# Side-chain changes in a minibinder against precorrin-2 dehydrogenase

Target, precorrin-2 dehydrogenase: MWFPLFVNLKNKKVLVIGGGKVAFKKIIKIMEYEADITVIAENIAEEKLLELKNLKIENNRKIENNKDEIEKLVKEYFFVIAATDNEELNENVAEICDSKGILINNASSKTKMNVMFGGIVKNDEFQIAVSTSGKNCRRSRAMKSEIQKILDRIEK

Starting minibinder: SLPYVEIILMIGGNIILIREPPPPPPDSDDDEDAVYITIPIQLGEIKATLRFAVRSDEDVRDALDFLEDFLRFLKRLSR

Here is the predicted structure of the unmutated complex.
């Protein structure tokens, strides 16, 4: 069961594996929270990622789907995001992270991970997330939009 | 009208309020009939989590009405 809580990412080491659009979207979501982000990708398919500042990018690095190599890599990190095109690699990274008690988000699966992202709505005072158990995304998106209108109304 | 809502309210890391929702109707199957929408909220040192059971567009409206009143309550509490 997914327990909703806020995680403080300030100065926490975060590893993003992947260089495509999915990786980029997740990087954007966490950048404003002052995380220490490292990106590893065999190639950077999303060029906007290269325009981001305050990231450590290891381009042209292939991660072998080998348990020992993955363990050595992930053990240094508080939070890992597996966002490659290789579903098997993502799942193996996720399994290893979960077994080691490392926070893991897996772009290839809704269940082979221990962290999921919620929809975030915020203003200068409130930070609000909206999540479901993975059902009825239409209503969740509609609620996110309506909550933004609520925040605009009460800001005064 | 009061929606089916669970509330957890914390101030400064201390749990101040837990409200359990009323029991669901006896013939309901929560996994098939309801979508649970969880809304964690932060306002400074105040943290709250609302969890709504939603089965219809009317339930969404009721949840949003409750949420607006609840956020205004949190603002009063923070001042």
């Amino acid at each position: 069961m997914w327990f909703p809580l806020f995680v403080n990412l300030k100065n926490k080491k975060v590893l993003v594996i992947g260089g495509g659009k999915v990786a980029f979207k997740k990087i954007i979501k966490i950048m404003e929270y002052e995380a220490d982000i490292t990106v590893i990708a065999e190639n950077i398919a999303e060029e906007k990622l290269l325009e981001l500042k305050n990231l450590k990018i290891e381009n042209n690095r292939k991660i072998e789907n080998n348990k020992d190599e993955i363990e050595k890599l992930v053990k240094e990190y508080f939070f890992v995001i597996a966002a490659t095109d290789n579903e098997e690699l993502n799942e193996n990274v996720a399994e290893i992270c979960d077994s080691k008690g490392i926070l893991i988000n897996n772009a290839s699966s809704k269940t082979k991970m221990n962290v999921m992202f919620g929809g975030i709505v915020k203003n200068d005072e409130f930070q609000i997330a909206v999540s479901t158990s993975g059902k009825n995304c239409r209503r969740s998106r509609a609620m996110k939009s309506e909550i933004q209108k609520i925040l605009d109304r009460i800001e005064k | 009208s009061l929606p089916y809502v669970e509330i957890i309210l914390m101030i400064g890391g201390n749990i101040i309020l837990i409200r359990e929702p009323p029991p669901p109707p006896p013939d309901s199957d929560d996994d098939e009939d309801a979508v649970y929408i969880t809304i964690p909220i932060q306002l400074g040192e105040i943290k709250a989590t609302l969890r709504f059971a939603v089965r219809s567009d009317e339930d969404v409206r009721d949840a949003l009405d409750f949420l607006e009143d609840f956020l205004r309550f949190l603002k009063r509490l923070s001042r």

All structures and outcomes described here are computational predictions, and none has been measured.

## Ile39→Trp, Leu43→Tyr and Leu71→Met

In the computational screen, Ile39→Trp, Leu43→Tyr and Leu71→Met are together predicted to weaken binding. On the binder's third strand, Trp39 presses against target Ile128, Met143 and Ile147, which isoleucine only grazes, while Tyr43 keeps leucine's partners. Met71, on the second helix, additionally reaches target Leu151. However, binder Val35, Ile37 and Ile41 each lose a contact, suggesting that the added bulk displaces the strand. The starting sequence remains the working design.

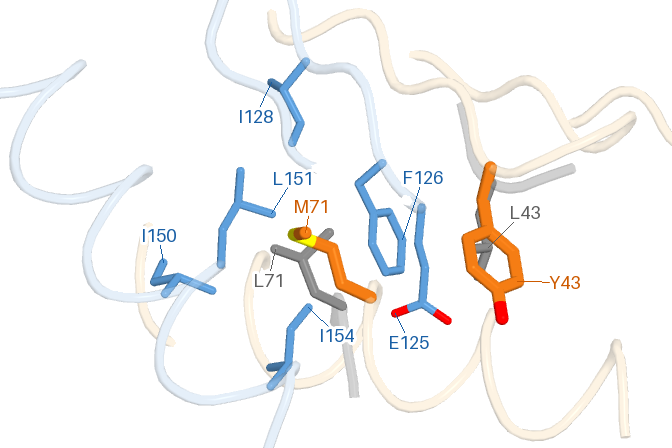
Leu71→Met and Leu43→Tyr near target Glu125, Phe126 and Leu151, with old side chains gray, new ones orange and target residues blue. Each close-up shows one of several predicted models, with close polar atoms joined by dashes; the discussion ignores those that don't recur across predictions.

## Ile37→Ser

With Ile37→Ser, predicted binding weakens sharply. Binder Ile37, on the third strand, rests against target Met143, and a small polar serine probably cannot replace this hydrophobic contact. The variant cannot be placed reliably on the target, so its contacts are unknown. Isoleucine stays.

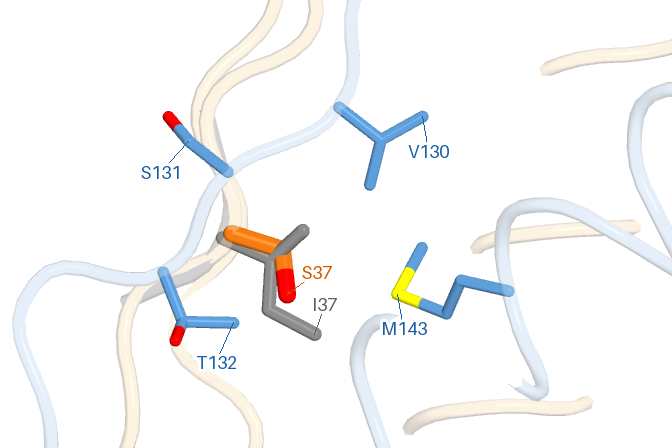
Ile37→Ser beside target Thr132 and Met143.

## Asp57→Glu

The Asp57→Glu variant is judged equivalent to the working design in predicted binding. From the binder's second helix, either acid forms a salt bridge with target Arg139, so the extra methylene appears to add little here. The change is not adopted.

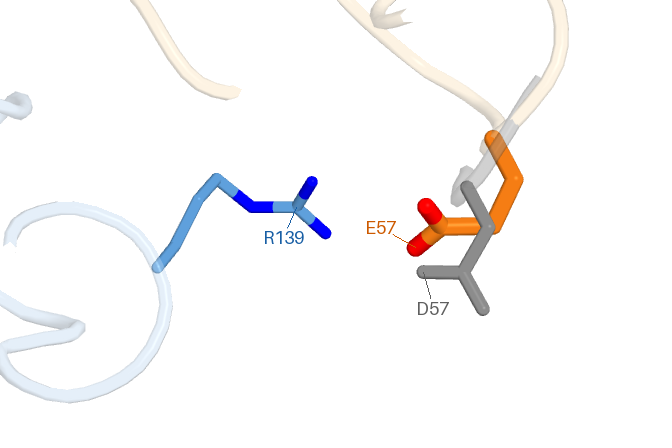
Asp57→Glu opposite target Arg139.

## Pro40→Leu, Ile41→Val and Leu43→Ile

Introduced together, Pro40→Leu, Ile41→Val and Leu43→Ile improve the computed affinity. All lie on the third strand, which pairs with a strand of the target. Leu40 preserves backbone hydrogen bonding to target Ala129 and packing against Pro4 and Phe6, while exchanging side-chain contact with Ala129 for Leu5. Val41 and Ile43 keep their predecessors' partners.

Elsewhere, binder Tyr36 gains backbone hydrogen bonds with target Ser133, and binder Lys47 meets target Phe6. Replacing proline, which lacks an amide hydrogen and fits strands poorly, may favor the pairing, although this design isolates no single change. All three enter the working design.

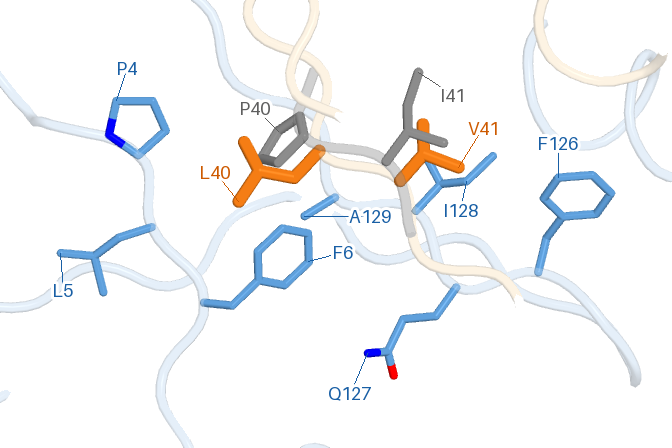
Pro40→Leu and Ile41→Val with target Pro4, Leu5, Phe6, Phe126 and Ile128.

## Gln42→Glu

As a variant of the working design, Gln42→Glu is expected to bind equally well. At this third-strand position, glutamate reproduces glutamine's contact with target Phe6 and its hydrogen bonds to target Gln127. Both side chains can accept a hydrogen bond, which may explain why the charge is tolerated. Gln42 is retained.

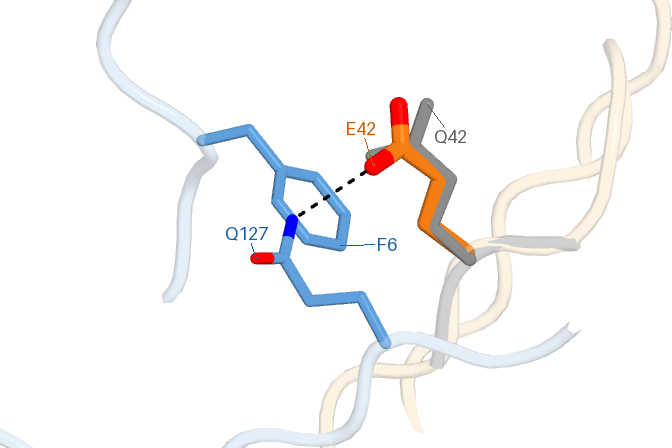
Gln42→Glu near target Phe6 and Gln127.

## Thr49→Ile

The screen predicts that Thr49→Ile strengthens binding. On the binder's fourth strand, threonine only brushes target Pro4, whereas isoleucine sits firmly against it. Isoleucine keeps the β-branching that suits a strand and replaces a hydroxyl with hydrocarbon, plausibly a better match for the nonpolar proline ring. Ile49 joins the working design.

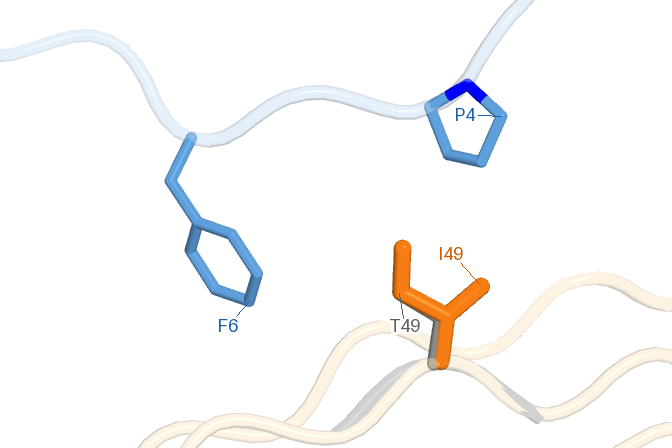
Thr49→Ile beside target Pro4 and Phe6.

## Ile43→Val

With Ile43→Val, modelled binding holds steady. The shorter side chain still lies against target Glu125 and Phe126, so isoleucine's additional carbon seems dispensable at this end of the third strand. The working design keeps Ile43.

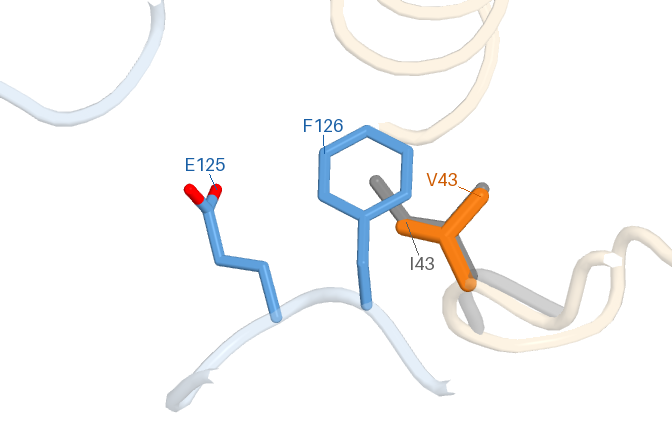
Ile43→Val next to target Glu125 and Phe126.

## Leu40→Tyr, Val41→Thr and Val60→Ala

Compared with the working design, the variant carrying Leu40→Tyr, Val41→Thr and Val60→Ala is judged worse in predicted binding. Tyr40 trades target Leu5 for Ala129, and the more polar Thr41 keeps target Ile128 but loses Phe126. Position 60, on the second helix, makes only glancing contact with target Arg139 and Met143 either way. Poorer hydrophobic packing along the strand is a reasonable explanation, and none of the changes is kept.

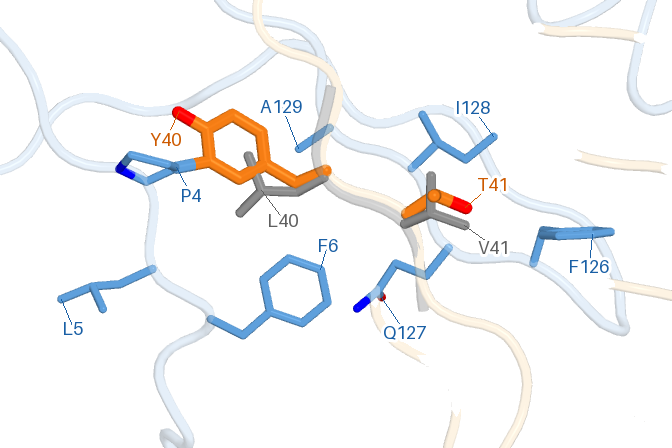
Leu40→Tyr and Val41→Thr with target Leu5, Phe126, Ile128 and Ala129.

## Ile49→Phe, Leu67→Ser and Glu68→Asp

Introduced into the binder, Ile49→Phe, Leu67→Ser and Glu68→Asp severely compromise the predicted affinity. Phe49 still contacts target Pro4, and on the second helix Asp68 retains both target Ile150 and the salt bridge to Arg153. Ser67, however, largely gives up leucine's contact with target Ile147, and binder Arg72 comes close to the like-charged target Arg153.

Lost hydrophobic packing may be responsible, as may the lower helix propensity of serine and aspartate, but the changes cannot be separated. All are discarded.

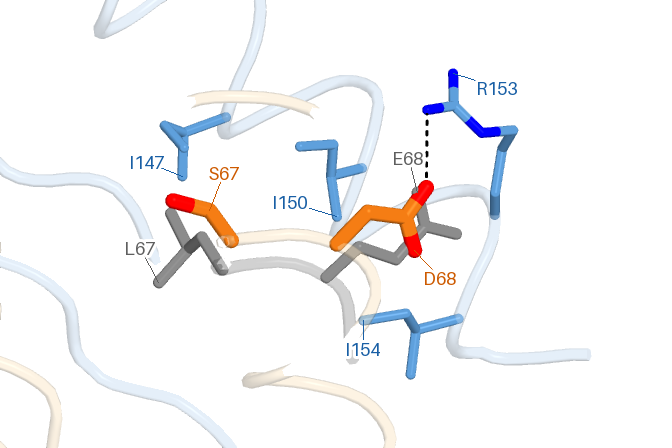
Glu68→Asp and Leu67→Ser facing target Ile147, Ile150 and Arg153.

## Gln42→His, Lys47→Pro and Ile49→Lys

The design combining Gln42→His, Lys47→Pro and Ile49→Lys is predicted to be a much weaker binder. His42 keeps the backbone pairing with target Gln127 and touches Phe6. On the fourth strand, Pro47 loses lysine's contact with target Phe6, and Lys49 scarcely reaches Pro4. Binder Tyr36 also loses its hydrogen bonds to target Ser133. A proline within the strand and a charge facing a nonpolar patch could both contribute. The working design stands.

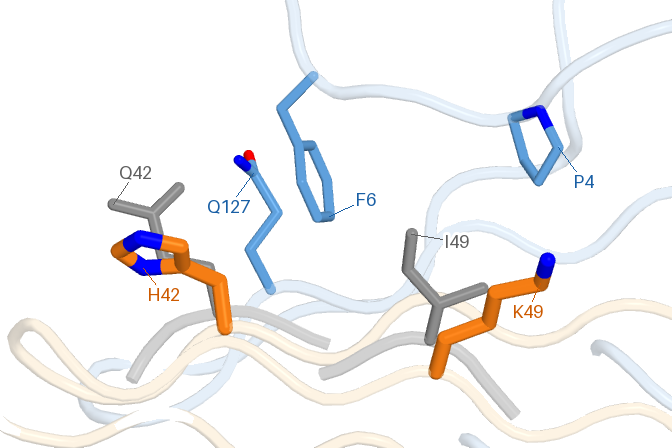
Gln42→His and Ile49→Lys with target Pro4, Phe6 and Gln127.

## Leu40→Tyr

On its own, Leu40→Tyr is predicted in the screen to weaken binding. Tyrosine keeps target Pro4, Phe6 and the pairing with Ala129, and even adds a hydrogen bond to the Pro4 backbone. It again loses target Leu5, suggesting that leucine's fit is worth more than the new polar bond. This change could thus account for some of the earlier loss alongside Val41→Thr and Val60→Ala. Leu40 remains.

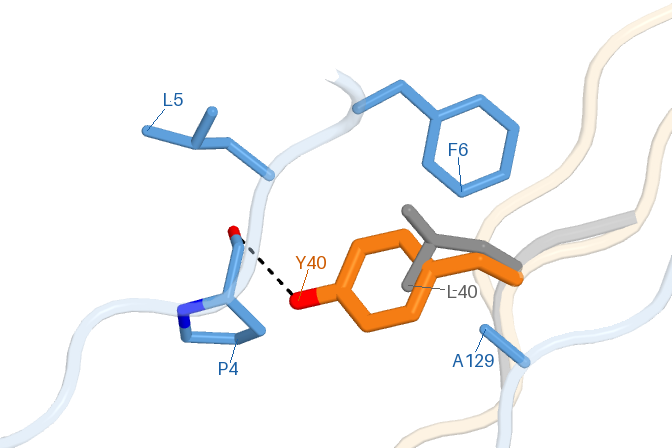
Leu40→Tyr among target Pro4, Leu5, Phe6 and Ala129.

## Ile43→Leu

With Ile43→Leu, computed binding is essentially unchanged. The restored leucine meets target Glu125 and Phe126 just as isoleucine does. This implies that the earlier gain from three changes came mainly from binder position 40, position 41 or both. Ile43 is left in place.

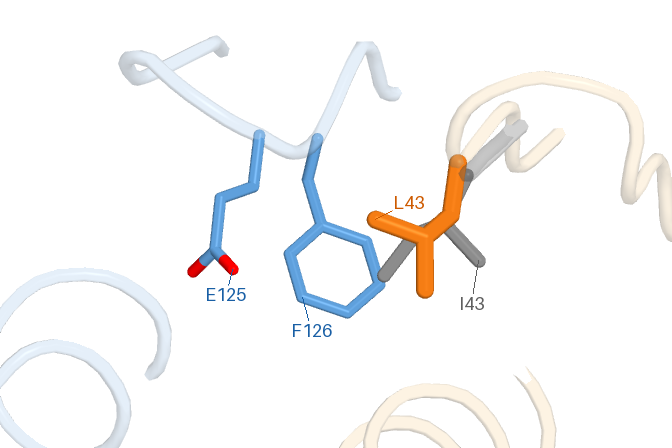
Ile43→Leu against target Glu125 and Phe126.

## Leu71→Ala

The Leu71→Ala variant is judged to match the working design in predicted binding. On the second helix, alanine keeps target Phe126 but loses Ile128 and Ile154. Meanwhile, binder Leu67 gains target Ile150, and binder Asp57 recovers a salt bridge with target Arg139 that the working design lacks. These gains may offset the lost packing. Leu71 is retained.

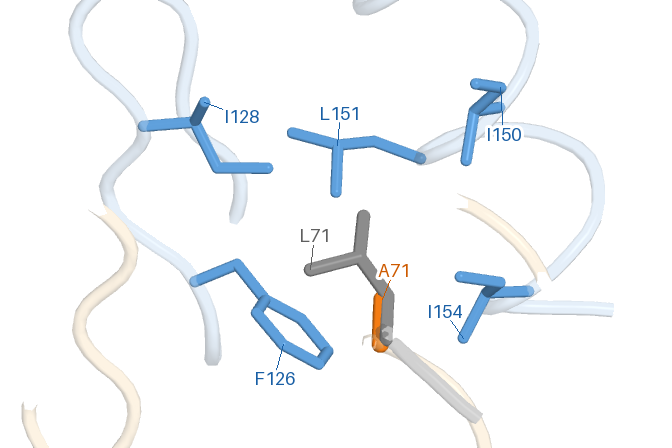
Leu71→Ala near target Phe126, Ile128 and Ile154.

## Ile49→Arg

Introduced alone, Ile49→Arg lowers the modelled affinity. Arginine still lies against target Pro4, so the contacts do not explain the loss. A flexible, charged side chain may suit this nonpolar site less well, consistent with isoleucine's advantage over polar threonine. The working design keeps Ile49.

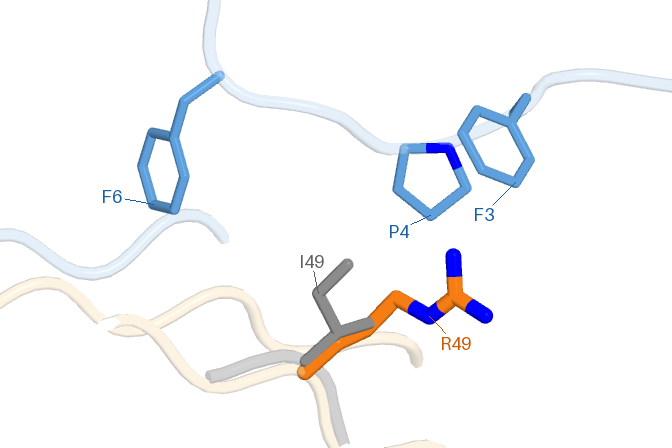
Ile49→Arg beside target Phe3, Pro4 and Phe6.

## Val35→Glu and Asp57→Glu

With both Val35→Glu and Asp57→Glu, the working design is predicted to become a stronger binder. On the third strand, Val35 only skims the target, whereas Glu35 hydrogen-bonds to target Asn136 and forms a salt bridge with Arg139. Glu57 bridges to the same arginine, where Asp57 makes no stable contact. Binder Ile37 and Val60 also close against it, although binder Tyr36 loses its bonds to target Ser133.

Two acids plausibly complement this exposed positive charge. Asp57→Glu alone is neutral in the starting sequence, which points to Glu35 or the pairing, but Glu35 is not tested separately. Both changes are carried forward.

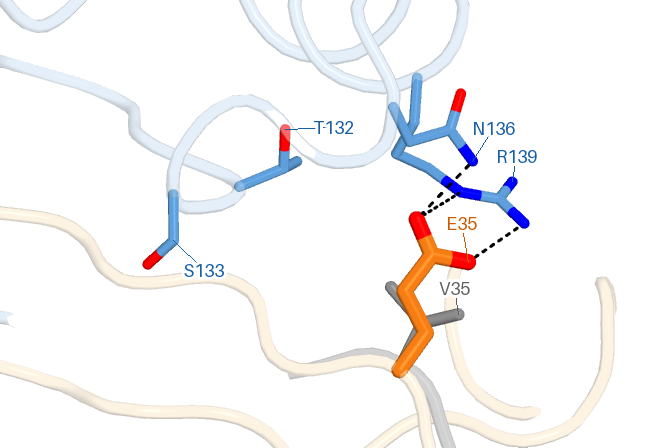
Val35→Glu with target Asn136 and Arg139.

## Leu40→Ile, Ile43→Val and Leu64→Val

The screen predicts weaker binding for Leu40→Ile, Ile43→Val and Leu64→Val together. Ile40, like tyrosine, misses target Leu5. Val43 keeps its partners, and Val64, on the second helix, still meets target Met143 and Glu146. Binder Ile49 loses target Phe6, and binder Leu71 loses target Ile154. Since Ile43→Val is neutral in an earlier design, the likelier causes are the fit at position 40 or valine's low helix propensity at 64. The set is rejected.

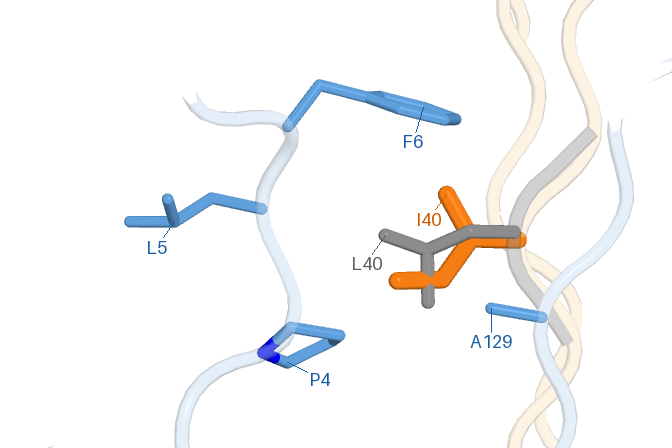
Leu40→Ile with target Pro4, Leu5, Phe6 and Ala129.

## Arg72→Val

With Arg72→Val, predicted binding stays level. Both residues reach target Ile154 from the second helix, suggesting that arginine contributes through its hydrocarbon stem more than its charge. Arg72 is kept.

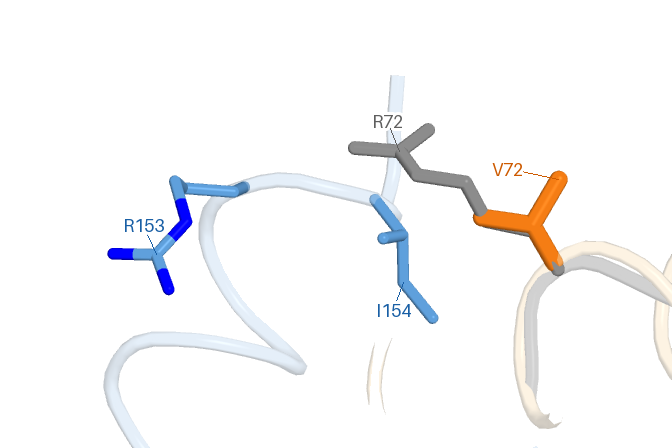
Arg72→Val near target Arg153 and Ile154.

## Leu64→Lys

The Leu64→Lys variant is judged comparable to the working design in computed binding. Lysine maintains the contacts with target Met143 and Glu146, probably because its long aliphatic segment substitutes for leucine. No salt bridge to Glu146 appears, and Leu64 stays.

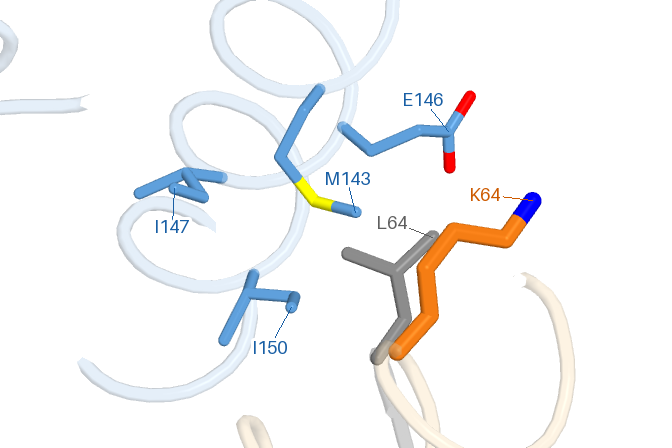
Leu64→Lys facing target Met143 and Glu146.

## The final design

The best design carries Val35→Glu, Pro40→Leu, Ile41→Val, Leu43→Ile, Thr49→Ile and Asp57→Glu. It is predicted to bind far better than the starting sequence, with a confidently modelled interface.

Final sequence: SLPYVEIILMIGGNIILIREPPPPPPDSDDDEDAEYITILVQIGEIKAILRFAVRSEEDVRDALDFLEDFLRFLKRLSR

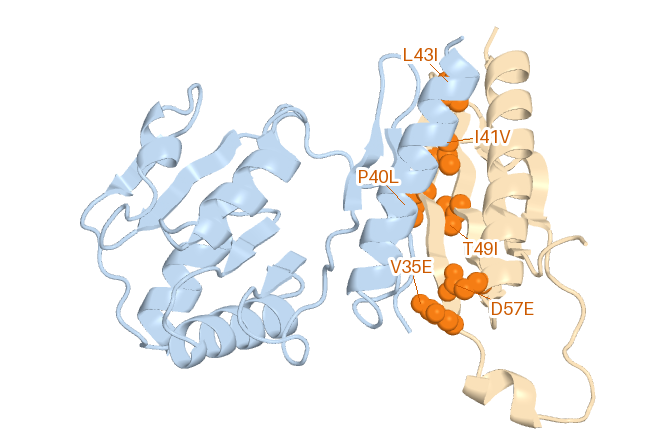
The final complex, with the target pale blue, the binder pale orange and side chains that differ from the start shown as orange spheres.

## What the target favors

The predictions favor a binder strand that pairs, through residues 38, 40 and 42, with the backbone of target Ser131, Ala129 and Gln127. Aliphatic side chains support this pairing: Ile37 against target Met143, Leu40 and Ile49 against the patch around target Pro4 and Phe6, and Val41 against target Phe126 and Ile128. Of the residues tried at position 40, only leucine reaches target Leu5.

Target Arg139 favors acidic partners, supplied by binder Glu35 and Glu57 together. The binder's second helix adds Leu67 against target Ile147, with salt bridges from Glu68 to target Arg153 and from Lys75 to target Glu125, although none of these three is tested alone. Several binder positions are permissive: 42 accepts glutamate, 43 leucine, isoleucine or valine, 64 lysine, 71 alanine and 72 valine.

The predictions most clearly disfavor serine at binder position 37, tyrosine at 40 and arginine at 49. Tryptophan at 39, threonine at 41, proline at 47 and serine at 67 also merit caution, though the evidence against them comes only from combined changes.